Q: What is the target?

A: A DUF4248 domain-containing protein from Aquimarina, possibly just one domain of it. The site spans helices and loops, and the binder is a nanobody.

Q: Here is the target: MSGTIGKTNKRYKAVSKTVLHQAYQCSPYTFRQWIKKINRKLGSYSGGLYTPKQVKIIIDHLGEPPLLEDVIYQSKY

And the starting nanobody: QVQLQESGGGLVQAGGSLRLSCAASGSITSIHIVGWYRQAPGKQREFVAISRDDTSDYAGSVKGRFTISRDNAKNTVYLQMNSLEPEDTAVYYCNVNTRSGSYWGQGTQVTVSA

Co-folded model of the target and the binder:
Amino acid sequence: MSGTIGKTNKRYKAVSKTVLHQAYQCSPYTFRQWIKKINRKLGSYSGGLYTPKQVKIIIDHLGEPPLLEDVIYQSKY
Amino acid sequence: QVQLQESGGGLVQAGGSLRLSCAASGSITSIHIVGWYRQAPGKQREFVAISRDDTSDYAGSVKGRFTISRDNAKNTVYLQMNSLEPEDTAVYYCNVNTRSGSYWGQGTQVTVSA
Repeated sequence: MSGTIGKTNKRYKAVSKTVLHQAYQCSPYTFRQWIKKINRKLGSYSGGLYTPKQVKIIIDHLGEPPLLEDVIYQSKY
Repeated sequence: QVQLQESGGGLVQAGGSLRLSCAASGSITSIHIVGWYRQAPGKQREFVAISRDDTSDYAGSVKGRFTISRDNAKNTVYLQMNSLEPEDTAVYYCNVNTRSGSYWGQGTQVTVSA
């Protein structure tokens, strides 16, 4: 099995738009502009959360947010 | 792996201007998110400015006074700081975010005297 030494495996959380744009340290308006080109790929925003799949699509497009720990499950031990 | 080195900090009087530079060891492209953060003594690191492509966003306390920019040909990120105030005194950190990770510089000290 091949993996990155010294790095936790990343499992994305379901997070609100607010949590996500705060992880990117930008306003809701700026965030909307950054994801505009992938809106079709994202589909609908329902239940007040992006799903883990939608979060991954955003990160694949934008890169990792500065506050990545706010959008991933981390090993507690 | 991207290594970042900030420069351009120093001592400046209130009302003055300063331009910070952040040189990256690897290529910076328009799709990379670049940012500036600062940390004053005894405080948590706080957001200053962030930019991707042709958009940018700023902390409210610096909006209108600070401008983030980049020169991708030089792999360099800039922070133009105008109308400096004593509360802008801090160590300023450059940040670059890619699909492979988030990278930070070691910081440059900015001191604004009254």

How are swaps in the nanobody judged?

A: Each is compared with the incumbent, the best design so far. Structures and outcomes alike are computed, with no lab measurement. Numbering is sequential along each chain, not an antibody scheme.

Q: The first step swaps Arg52 to Trp in CDR2 and Ser102 to Arg in CDR3. What follows for binding?

A: Enhanced binding is predicted, and this becomes the incumbent. Trp52 keeps arginine's packing against target Trp34 and Leu62 and adds His61. Where serine only grazed the target, Arg102 lies against Pro66 and Leu68, hydrogen-bonds to Pro66's backbone and forms a salt bridge with Glu69. Either swap could be responsible.

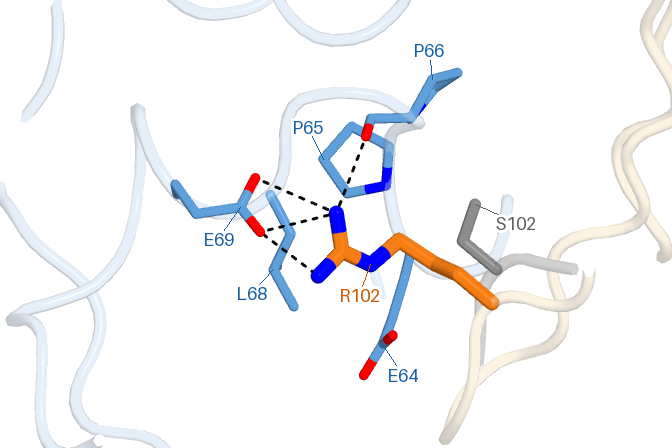
Ser102 to Arg near Pro66, Leu68 and Glu69, with the old side chain gray, the new orange and target residues blue. Each close-up shows one of several predicted models, with close polar atoms joined by dashes; the text follows the consensus of the predictions, so the two can differ.

Q: Do Ile33 to Phe in CDR1 and Asp57 to Ser in CDR2 affect complex formation?

A: It is predicted to be strongly disfavoured, with no reliable pose. Ile33 rested against target Tyr24 and Leu62, while Asp57 hydrogen-bonded to Ser27 and Thr30. Phenylalanine may be too bulky, or serine too short.

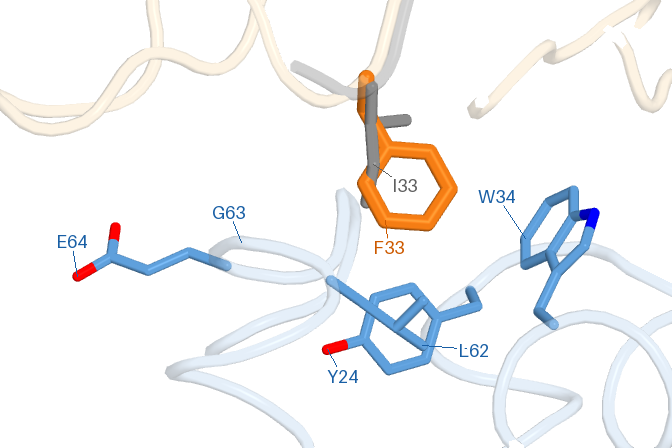
Ile33 to Phe, with target Tyr24, Trp34 and Leu62.

Q: How does Asp57 to Val alone stack up?

A: Far behind in predicted binding, with no dependable placement. Valine's side chain cannot hydrogen-bond, so losing aspartate's bonds to target Ser27 and Thr30 probably removes an anchor.

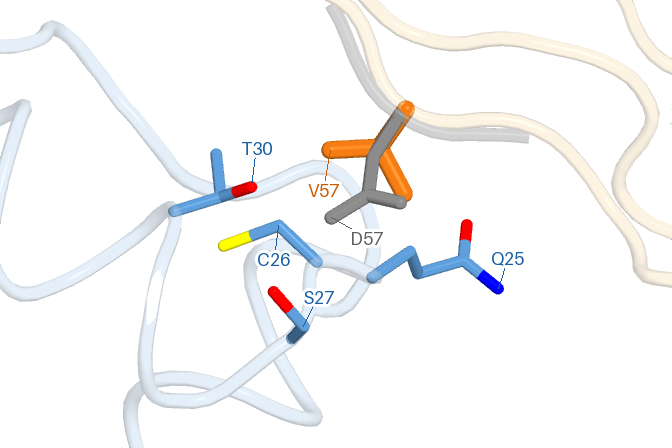
Asp57 to Val, laid onto the incumbent's pose, near target Ser27 and Thr30.

Q: What comes of Trp52 to Thr, with Asn97 to Ile in CDR3?

A: Sharply reduced binding is predicted, and the pose is uncertain. Threonine offers little of the ring surface that covered target Trp34, His61 and Leu62, and isoleucine cannot copy asparagine's hydrogen bond to target Glu64's backbone. Either loss could matter.

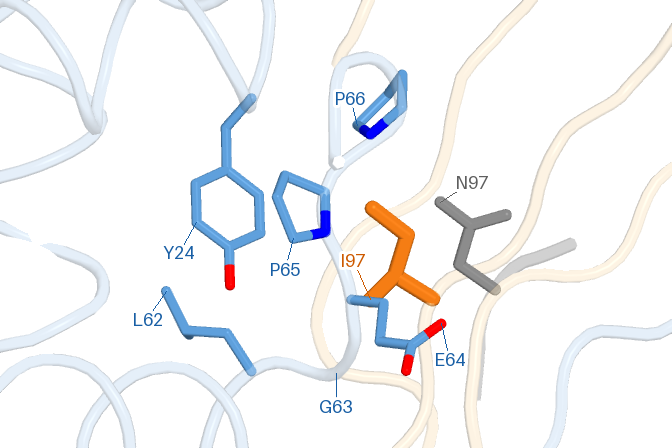
Asn97 to Ile, with target Glu64, Pro65 and Pro66.

Q: And Thr55 to Val with Asp57 to Glu, both in CDR2?

A: The complex is predicted to be heavily disfavoured, with no convincing arrangement. Thr55 only brushed target Thr30 and Trp34, so suspicion falls on Glu57, which keeps the charge but may overreach target Ser27 and Thr30.

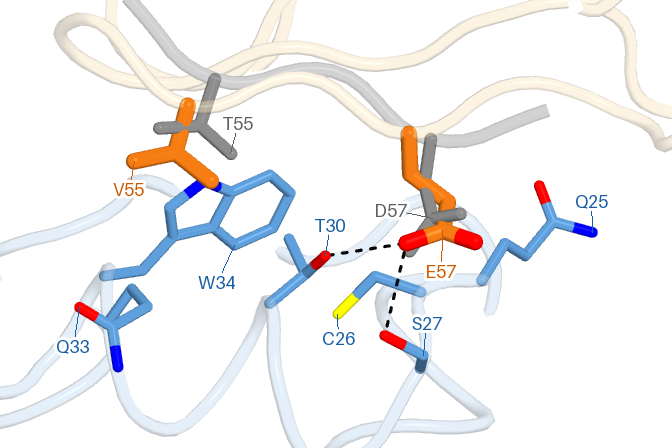
Asp57 to Glu and Thr55 to Val, near target Ser27, Thr30 and Trp34.

Q: Where do Arg99 to Asn and Ser100 to His, in CDR3, leave the design?

A: Behind the incumbent in predicted binding. Arg99 lay against target Asp60 and Gly63 and hydrogen-bonded to Asp60's backbone, while Ser100 skimmed Lys10 and Glu64. Neither replacement holds a steady contact, perhaps because asparagine lacks arginine's reach.

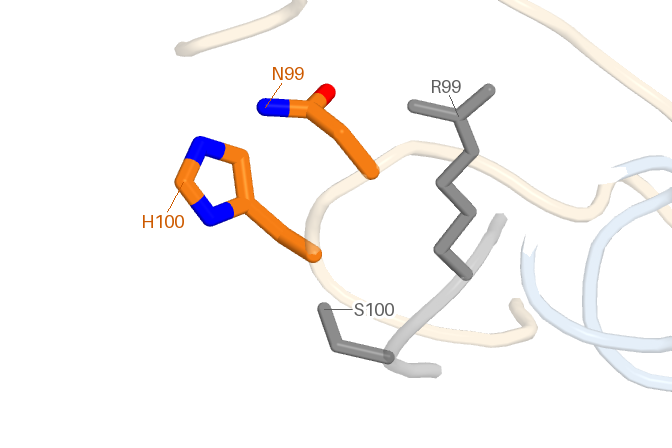
Arg99 to Asn and Ser100 to His, with the old binder laid onto the new pose and no target residue near enough to draw.

Q: What do Ile31 to Phe in CDR1 and Ile50 to Tyr in CDR2 do?

A: Much weaker binding is predicted, without a trustworthy pose. Ile31 hardly met target Leu62, but Ile50 sat against target Trp34 and Pro66, where a larger ring may not fit. The two effects cannot be separated.

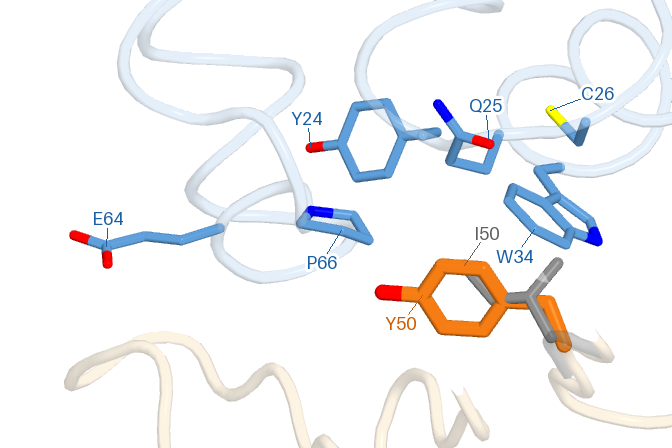
Ile50 to Tyr, with target Gln25, Trp34 and Pro66.

Q: How does the complex respond to Asn97 to Met and Arg99 to Trp?

A: Its formation is predicted to suffer greatly, and no clear pose emerges. Both polar side chains hydrogen-bonded to the target's backbone, Asn97 at Glu64 and Arg99 at Asp60. Larger, greasier replacements probably suit that stretch poorly.

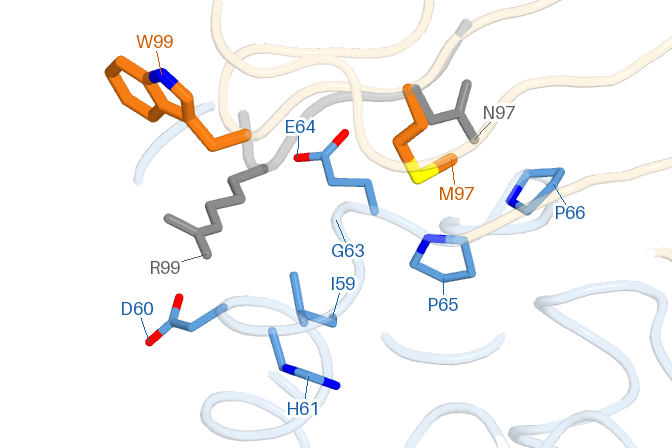
Arg99 to Trp and Asn97 to Met, laid onto the incumbent's pose, near target Asp60 and Glu64.

Q: How does Thr55 to Ile compare?

A: Ahead in predicted binding, so it takes over as incumbent. Threonine's glancing contact gives way to packing against target Trp34, plus a hydrogen bond to it from Ile55's backbone. A hydrophobic side chain plausibly sits better against that ring.

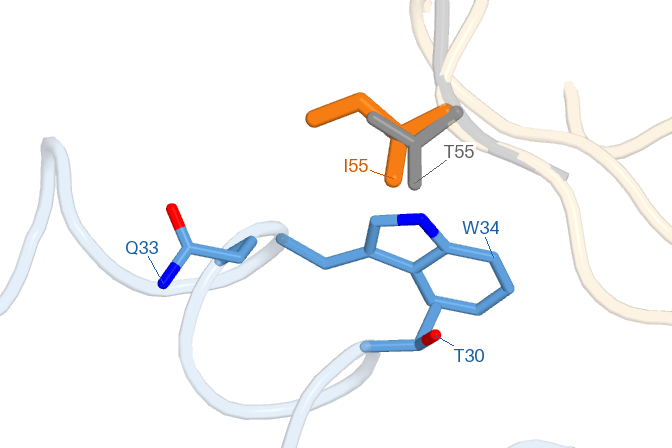
Thr55 to Ile, with target Thr30, Gln33 and Trp34.

Q: What is the consequence of Ile50 to Arg?

A: Greatly reduced binding is predicted. Arg50 keeps contact with target Trp34, gives up Pro66 and hydrogen-bonds to Gln25's backbone. The binder's framework residues Tyr37 and Phe47 lose their hold on that glutamine. The long, charged side chain seems to displace them, and new contacts elsewhere do not compensate.

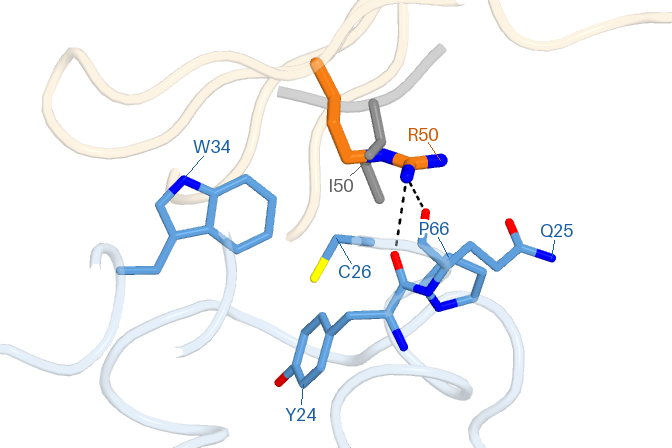
Ile50 to Arg, with target Gln25, Trp34 and Pro66.

Q: What does Ser51 to Trp, in CDR2, mean for the complex?

A: Its formation is predicted to be disfavoured. Both side chains scarcely reach target Trp34, and binder Arg102 loses some packing on target Glu64. The contacts do not really explain the drop.

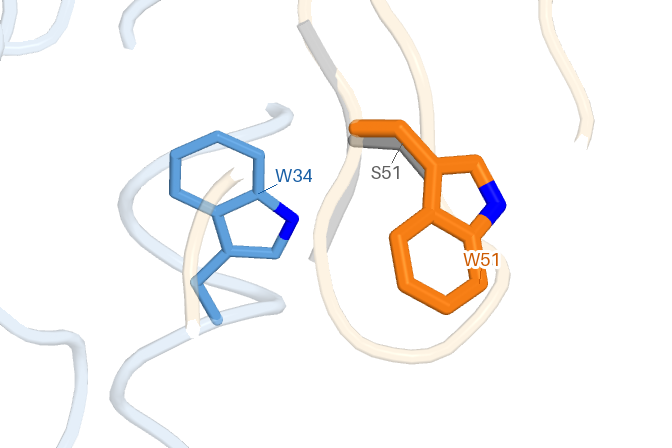
Ser51 to Trp, with target Trp34.

Q: How do Ile31 to Val and, in CDR3, Gly101 to Ser measure up?

A: Ahead in predicted binding, and both carry forward. Val31, like isoleucine, only grazes target His61 and Leu62. Ser101 turns glycine's faint contact with target Glu64 into a hydrogen bond from its own backbone. The backbones of binder Ile33 and Ser100 also gain bonds, to target Leu62 and Lys10 respectively. The loops may settle better, though neither swap is isolated.

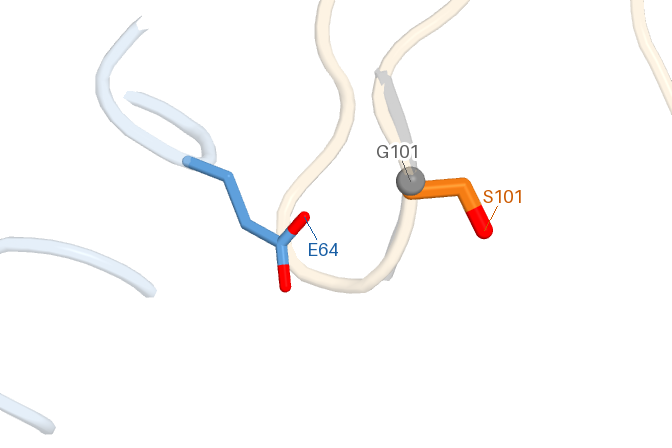
Gly101 to Ser, with target Glu64.

Q: What follows from Ile55 to Leu and Arg102 to Glu?

A: Reduced binding is predicted. Leu55 keeps its contacts with target Trp34 and adds Gln33. Glu102 loses arginine's hydrogen bond, packing and salt bridge, retaining only a slight touch on target Pro66. Placing an acid near target Glu69 is the likelier cause.

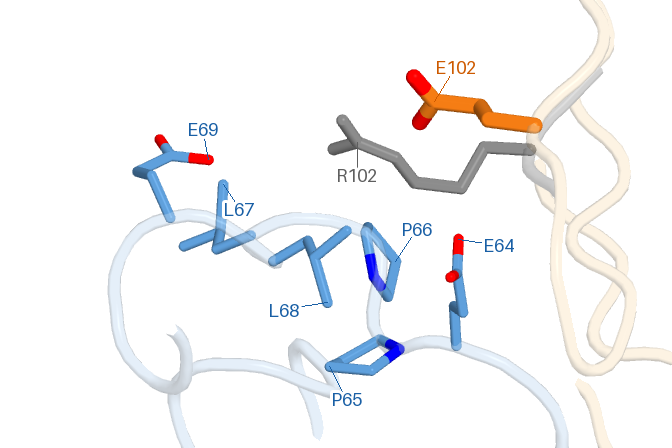
Arg102 to Glu, with target Pro66, Leu68 and Glu69.

Q: Do Ile33 to Val and Ile55 to Val shift complex formation?

A: It is predicted to be essentially unaffected, so the incumbent stays. Val33 gives up packing on target Tyr24 and Leu62 but keeps Trp34 and the backbone bond to Leu62. Val55 preserves isoleucine's contacts. Together, the smaller hydrophobic side chains appear adequate.

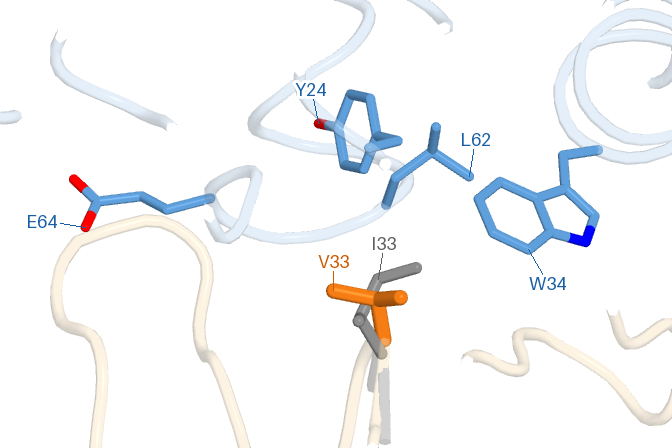
Ile33 to Val, with target Tyr24, Trp34 and Leu62.

Q: Where do Ile55 to Leu and Arg99 to Lys stand?

A: Roughly level in predicted binding, and neither is kept. Leu55 holds target Trp34 and adds Thr30 and Gln33. Lys99 lies against target Asp60 as arginine did, suggesting that either long, basic side chain serves.

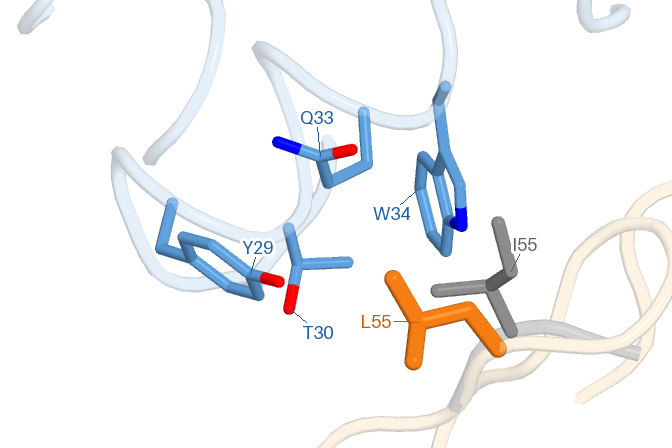
Ile55 to Leu, with target Thr30, Gln33 and Trp34.

Q: What results from Asp57 to His and Arg102 to Ser?

A: Weaker binding is predicted. His57 rests against target Cys26 and Ser27 without aspartate's hydrogen bonds. Ser102 merely skims target Glu64, forfeiting Pro66, Leu68 and Glu69. Both losses may contribute.

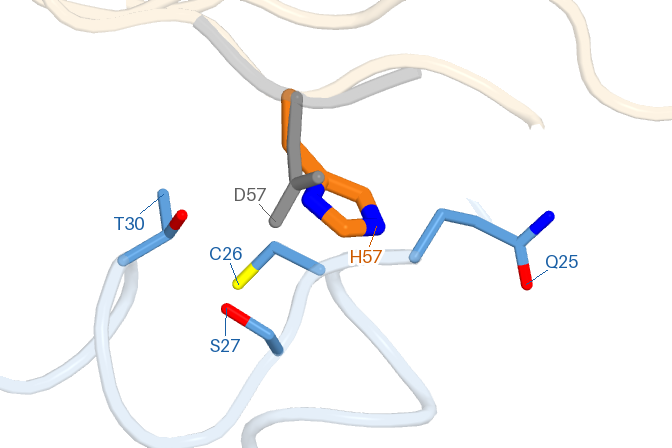
Asp57 to His, with target Cys26, Ser27 and Thr30.

Q: Which design is best overall?

A: The one carrying Ile31 to Val, Arg52 to Trp, Thr55 to Ile, Gly101 to Ser and Ser102 to Arg. Its predicted binding is far better than the start's, with a confidently modelled interface.

Its sequence: QVQLQESGGGLVQAGGSLRLSCAASGSITSVHIVGWYRQAPGKQREFVAISWDDISDYAGSVKGRFTISRDNAKNTVYLQMNSLEPEDTAVYYCNVNTRSSRYWGQGTQVTVSA

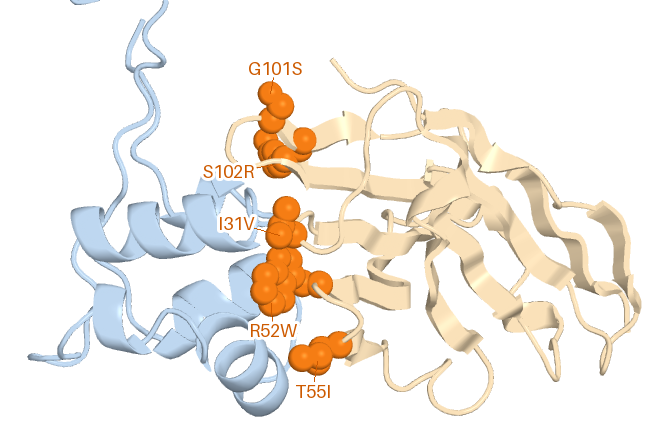
The final complex, with the target pale blue, the binder pale orange and side chains that differ from the start as orange spheres.

Q: What does this target want from a binder?

A: The predictions favour hydrophobic cover around target Trp34 and Leu62: isoleucine or valine at binder position 33, isoleucine at 50, tryptophan at 52 and an aliphatic side chain at 55. Beside these, binder Tyr37 and Phe47 hold target Gln25, and Asp57 hydrogen-bonds to target Ser27 and Thr30.

In CDR3, they favour Asn97 and the backbone at 98 and 101 bonding to target Glu64, a long basic residue at 99 beside target Asp60, and arginine at 102 reaching target Glu69.

On single-swap evidence, the predictions argue against valine at 57, arginine at 50 and tryptophan at 51. Paired swaps caution, less firmly, against other replacements for Asp57, aromatic rings at 33 or 50, hydrophobic residues at 97 and an acid at 102.